# Fitting a minibinder to a stress-response A/B barrel protein

How does a small helical protein grip a surface with few large hydrophobic groups? That is the problem posed by this site on a stress-response A/B barrel domain-containing protein from Planctomycetota. The mostly helical patch mixes small nonpolar residues and a methionine with polar and charged side chains, which are costly to pull away from water.

The target sequence is: METLVMKKNPTWSLVISAMALTACLVGCATPQTPFDPGRVNHVVLITLEDPSEAEALQTDCDTMLSTIPSVTVYACGPHVETGRSKAVEADYTLGLLVCFRDMAGYSAYLEHPGHVALLEKWKSRFSALTIYDVGNDPSTE

The starting binder has 71 residues: SIFDYIFYRLSRKSKGDLSDDDYRRFMSMLREWLEENGANASDEDRRRYKAAILVLNYYREKEREKRRRRR

This is the structural model for those sequences.
């Protein structure tokens, strides 16, 4: 009756983990599945004093931020209307998502000359800045 | 890559302390890269090239502003 214990307990999960690890290795050998943006996911909602500058700001972000080596995922753009108005923050000019493998990558991004230059060019033109730094626990895989 | 090298060199400098010699050197490296790679560059490398130009010109403008304030 040893097989029943092995099937239902963490110890058979080591055997199943070896088989699941083999299956995970096959799955990991498949490109882009599962997707992992990294452990630190930096969300920025920017409101400009002059909203007509939104396209110029997005162009600078796309050029100067997306190319920073520690960035794993990059997205930047205006609010997207999804039809879910009550729960959705829509009062901003430009949204920015920048993901990092870890805190070291985030720190390298903050110090990168591209990030420094962008902020010094634009910081005085922001009327509001909201930042969410969202975790992604690697133990959940 | 030459982009990582240029950005590394810039990160070692105080803001606005880009010498004229370093500016000319980095711009020359970027022009040479474009001559050698421009026809076949990936979209990612073209973005890196554009980023390097913009950031270098920002550092140069900050140095020029500091010189004007000293006059």
């Amino acid at each position: 009756m040893e097989t029943l214990v092995m099937k239902k307990n963490p110890t058979w999960s080591l055997v199943i983990s070896a088989m699941a690890l083999t299956a995970c290795l096959v799955g990991c050998a498949t490109p882009q599945t599962p997707f992992d943006p990294g452990r630190v996911n930096h969300v920025v909602l920017i409101t400009l004093e002059d909203p007509s500058e939104a396209e110029a700001l997005q162009t600078d972000c796309d050029t100067m931020l997306s190319t920073i080596p520690s960035v794993t995922v990059y997205a930047c753009g205006p609010h997207v209307e999804t039809g879910r108005s009550k729960a959705v923050e829509a009062d901003y000019t430009l949204g920015l998502l920048v993901c990092f493998r870890d805190m070291a990558g985030y720190s390298a991004y903050l110090e990168h000359p591209g990030h420094v230059a962008l902020l010094e060019k634009w910081k005085s033109r922001f009327s509001a800045l909201t930042i969410y730094d969202v975790g992604n626990d690697p133990s959940t895989e | 890559s030459i982009f990582d090298y240029i950005f590394y060199r810039l990160s070692r400098k105080s803001k606005g302390d880009l010498s004229d010699d370093d500016y000319r050197r980095f711009m020359s490296m970027l022009r040479e890269w474009l001559e050698e790679n421009g026809a076949n560059a990936s979209d990612e490398d073209r973005r890196r090239y554009k980023a390097a130009i913009l950031v270098l010109n920002y550092y140069r403008e900050k140095e020029r502003e500091k010189r004007r304030r000293r006059r």

All structures and binding effects described here are computed, and none has been measured. Each mutant is made from, and compared with, the working design, meaning the best one so far.

1. What does K15P do to a binder loop whose lysine lies against target V116 and forms a salt bridge with target E120? The substitution is predicted to be neutral and is not kept. Proline makes no lasting contact with the target, which suggests that the salt bridge is worth little overall, as is common for exposed ion pairs.

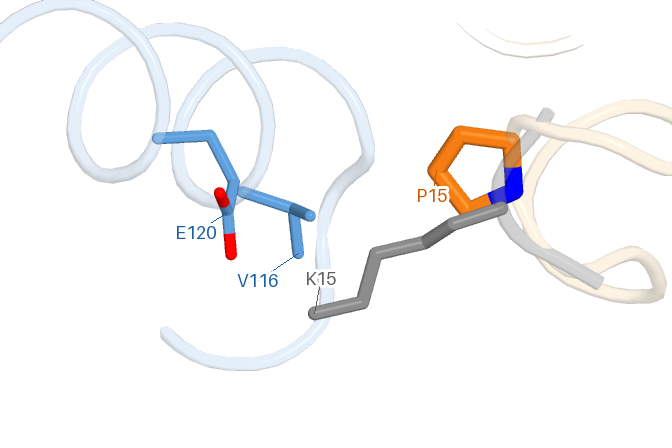
K15P beside target V116 and E120, with the old side chain in gray, the new one in orange and target residues in blue. Here and below, any dashes link polar atoms that lie close in one sampled model; the text follows the consensus of the predictions, so the two can differ.

2. How does F7H fare in the binder's first helix, where phenylalanine rests on target H112 and P113? It is predicted to be deleterious, so F7 stays. The mutant cannot be placed reliably on the target. Histidine is smaller and more polar, and probably makes a poorer partner for the nonpolar proline ring.

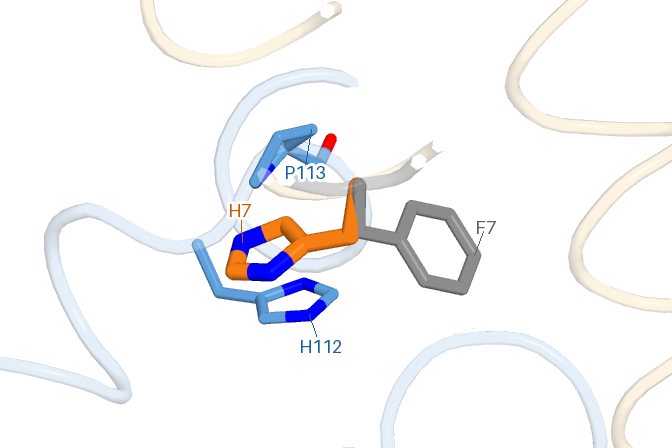
F7H laid onto the earlier design's pose, with target H112 and P113.

3. What happens when K50G removes a side chain in the binder's third helix that leans on target T63? The predicted effect is deleterious, and the mutant is dropped. Its binding position becomes uncertain. The lost contact may matter, but glycine's flexibility could also weaken the helix itself.

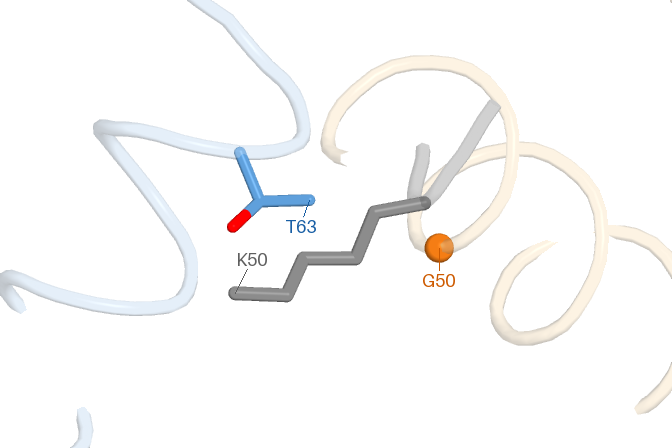
K50G beside target T63.

4. What comes of F7L+Y59P, which changes two aromatic residues that both touch target P113, with F7 also reaching target H112? The pair is predicted to be strongly deleterious and is discarded. No dependable model of the complex emerges. Leucine lacks the flat ring and proline probably disrupts the third helix, but their effects cannot be separated.

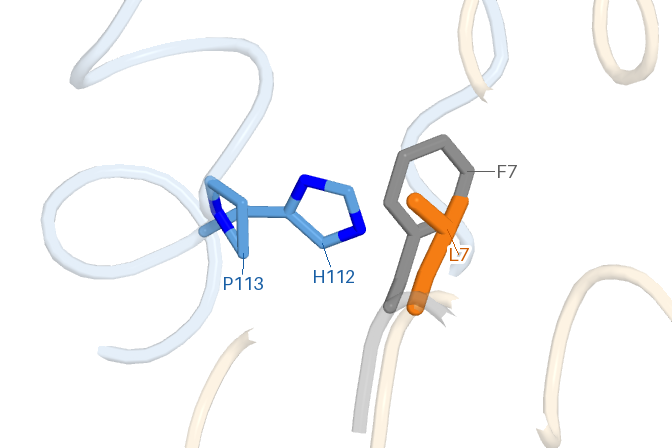
F7L laid onto the earlier design's pose, with target H112 and P113.

5. How does the third helix respond to A51Y+K62F, given that A51 sits against target T63 and K62 only grazes target E120? A strongly deleterious effect is predicted, and neither substitution is kept. The binder has no clear placement. Tyrosine may be too large for alanine's space, although replacing the lysine could also contribute.

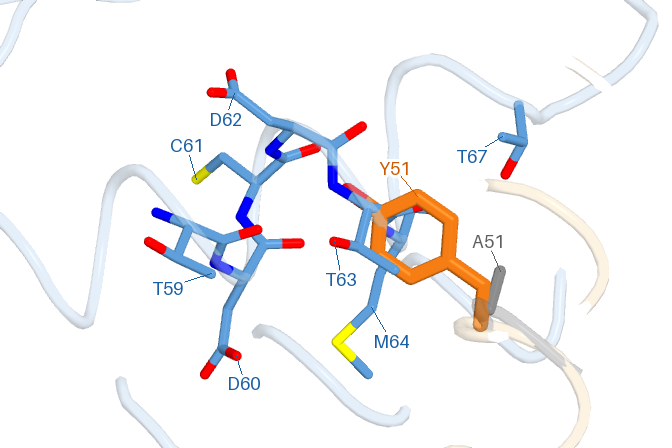
A51Y laid onto the earlier design's pose, with target T59, D60, C61, D62, T63, M64 and T67.

6. What about K15V, at the loop lysine that touches target V116 and pairs with target E120? This is predicted to be beneficial, and the mutant becomes the working design. Valine lies against E120 with no salt bridge. It may suit the nonpolar stem of the glutamate, keeping a contact that proline loses without having to immobilize a long, flexible lysine.

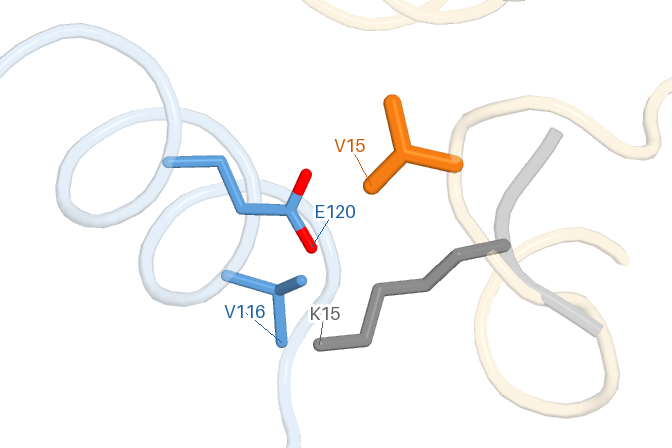
K15V beside target V116 and E120.

7. What does A51H do on its own, replacing the methyl group that meets target T63? It is predicted to be strongly deleterious, so alanine remains. The complex can no longer be modelled with confidence. Taken with the earlier tyrosine mutant, this suggests that position 51 has too little room for a ring.

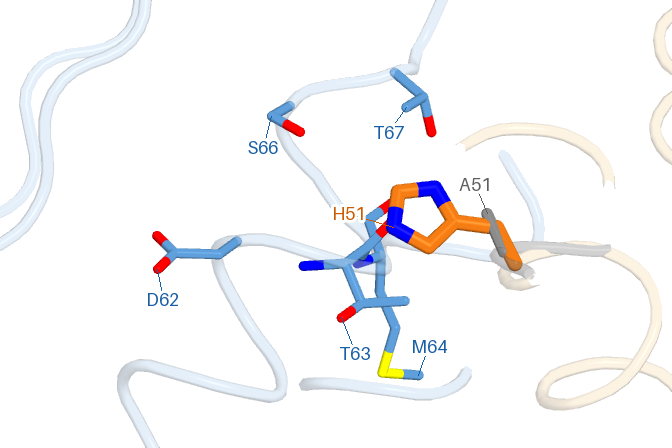
A51H laid onto the earlier design's pose, with target D62, T63, M64, S66 and T67.

8. How does K50N+L54A compare, when K50 now only brushes target T63 and L54 presses on target T63 and M64? The pair is predicted to be beneficial, and both substitutions join the working design. N50 and A54 touch those same partners only lightly, and binder A51 loses its close contact with T63. The contacts do not explain the gain, and neither substitution can take sole credit. Still, lysine appears dispensable at position 50, so the earlier trouble with glycine may lie in the backbone.

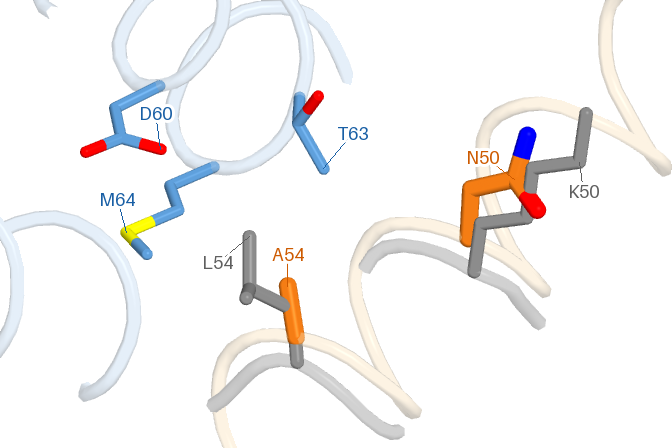
K50N+L54A beside target D60, T63 and M64.

9. What follows from L10W, at a first-helix leucine that rests on target P113? The prediction is strongly deleterious, and leucine is retained. No trustworthy bound arrangement is found. Tryptophan's double ring probably crowds a spot where several binder side chains already converge.

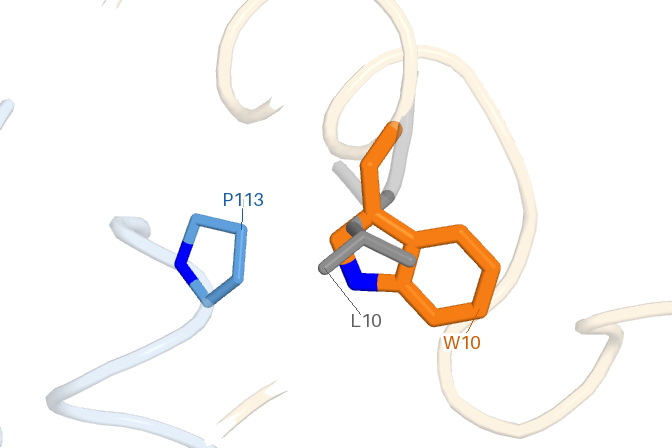
L10W beside target P113.

10. What is the effect of E44R, a charge reversal at a third-helix residue that skims target T67? It is predicted to be beneficial and is carried forward. Arginine settles against T67, perhaps because it has a longer reach. Its positive charge may also suit the acidic residues along this stretch of the target, though no salt bridge appears.

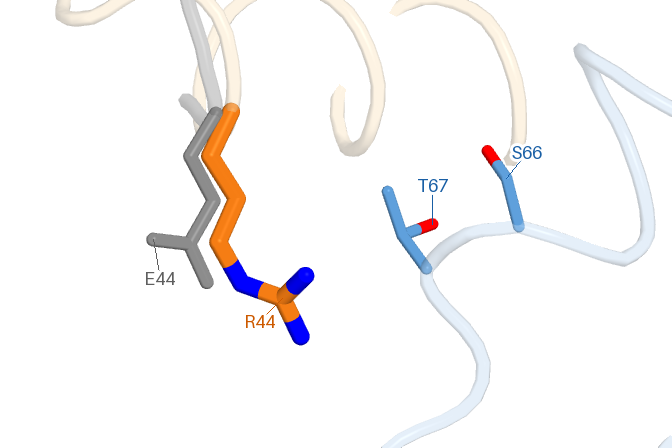
E44R beside target S66 and T67.

11. What does Y58V do, replacing a tyrosine that covers target A117, E120 and K121 and hydrogen-bonds to the K121 backbone? The substitution is predicted to be beneficial and enters the working design. Valine keeps the contacts with A117 and K121 but gives up E120 and the hydrogen bond. Elsewhere, binder V55 gains contacts with target M64 and A117, while binder R44 loses its hold on T67. The smaller side chain may let the third helix reseat itself closer to the nonpolar patch.

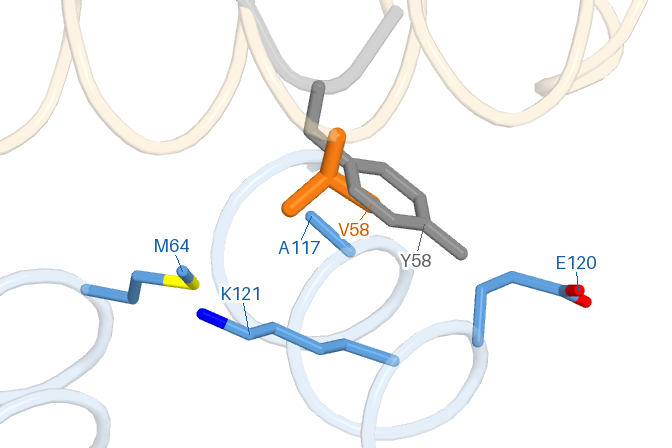
Y58V beside target M64, A117, E120 and K121.

12. Does L34K matter, at a residue in the binder's second helix with no regular target contact? It is predicted to be neutral, and the working design is unchanged. Lysine does not engage the target either, which probably explains the indifference to such different chemistry.

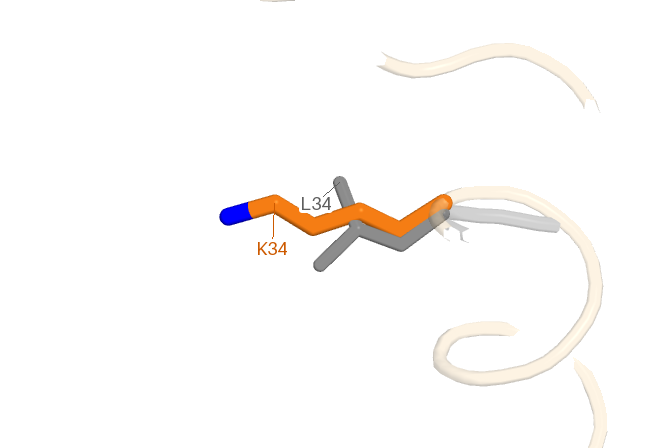
L34K, with no target residue close enough to be drawn.

13. And F26Y, which adds a hydroxyl to another second-helix residue outside the interface? The predicted effect is neutral, so F26 stays. Tyrosine also finds no partner on the target, and presumably fills much the same space within the binder.

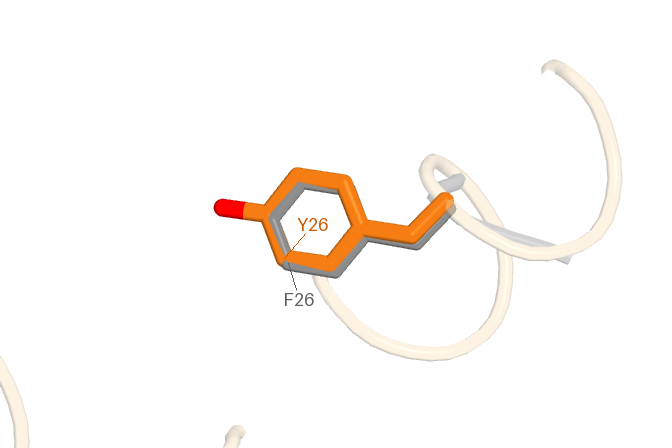
F26Y, with no target residue close enough to be drawn.

14. How does R48E fare, reversing the charge of a third-helix arginine that lies along target T67? It is predicted to be deleterious and is rejected. Glutamate still meets T67, so contacts alone do not account for the loss. Together with E44R, the result hints that this end of the helix is better off positive, perhaps because of target acids such as D60 and D62.

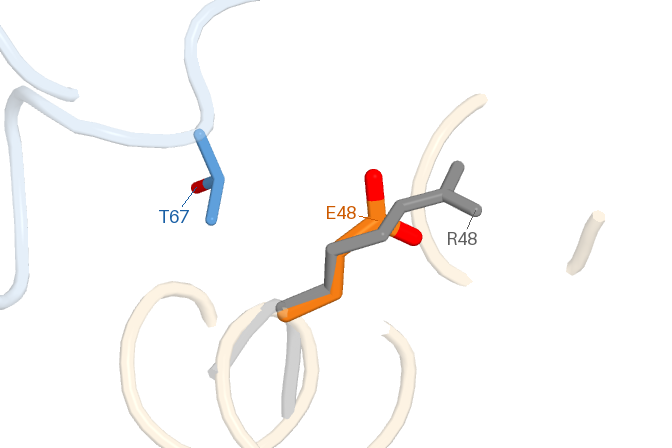
R48E beside target T67.

15. What comes of Y49H+A51S, where Y49 makes no sustained target contact and A51 now lightly touches target T63 and T67? The pair is predicted to be neutral and is not adopted. H49 stays out of the interface, S51 hydrogen-bonds to the T63 backbone, and binder V55 picks up target G114. Serine seems small enough to fit, but its new bond may only repay the cost of taking a hydroxyl out of water.

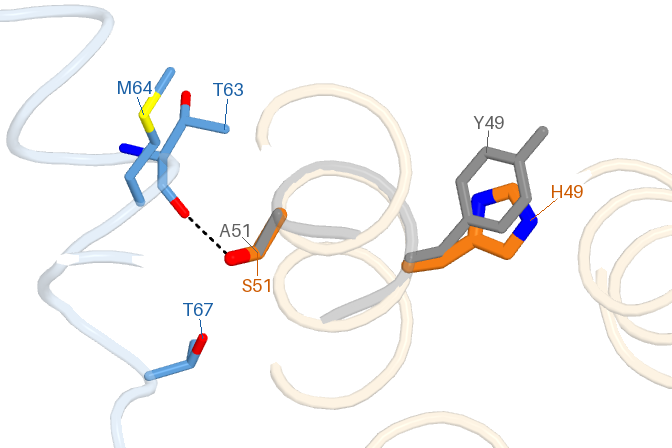
Y49H+A51S beside target T63, M64 and T67.

16. What does G16D change, at a loop glycine with no consistent partner on the target? The outcome is predicted to be neutral, and glycine is kept. Aspartate gains no partner either. Neighbouring binder V15 does reach target V116, but that contact apparently brings little net benefit.

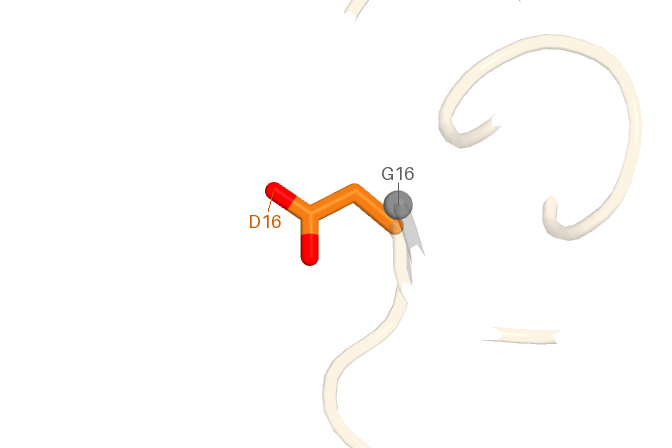
G16D, with no target residue close enough to be drawn.

17. How about R12K, at a first-helix arginine that does not steadily engage the target? It is predicted to be neutral, so R12 remains. Lysine likewise stays off the target, and preserving the charge probably leaves little else to change.

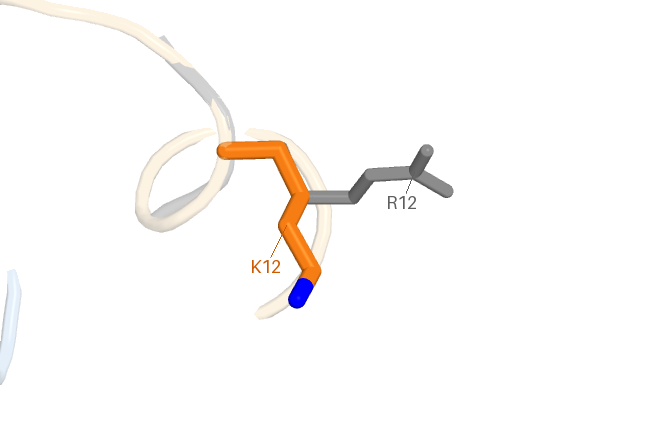
R12K, with no target residue close enough to be drawn.

The best design overall carries K15V+E44R+K50N+L54A+Y58V. Together these substitutions are predicted to be strongly beneficial relative to the start, and the interface is modelled with confidence.

Its sequence is: SIFDYIFYRLSRKSVGDLSDDDYRRFMSMLREWLEENGANASDRDRRRYNAAIAVLNVYREKEREKRRRRR

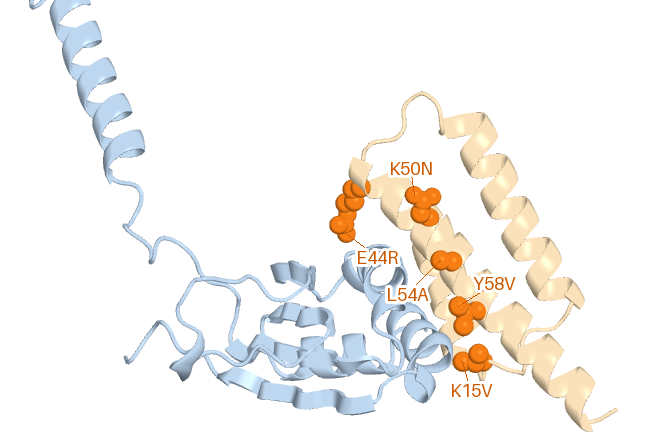
The whole final complex, with the target in pale blue, the binder in pale orange and side chains that differ from the start as orange spheres.

So what does this target want from a binder? The predictions favor close nonpolar packing around target P113, supplied by binder F7, L10, V55 and Y59, with the small S11 alongside. Position 7, which also meets target H112, does better with phenylalanine than histidine, and position 10 does far better with leucine than tryptophan.

Along the binder's third helix, the predictions favor compact side chains. A54, V55 and V58 between them cover target M64, A117 and K121, although A54 is only tested together with N50. At the edges, binder V15 and K62 lie against target E120, and binder R48 against target T67. Arginine is preferred to glutamate at both 44 and 48, even though R44 ends up without a close contact.

The predictions argue against rings at binder position 51, where alanine or serine fits, and against glycine or, with less certainty, proline within the third helix. They give little reason to chase individual polar bonds: the best design gives up a salt bridge and a backbone hydrogen bond along the way, and its predicted binding improves both times.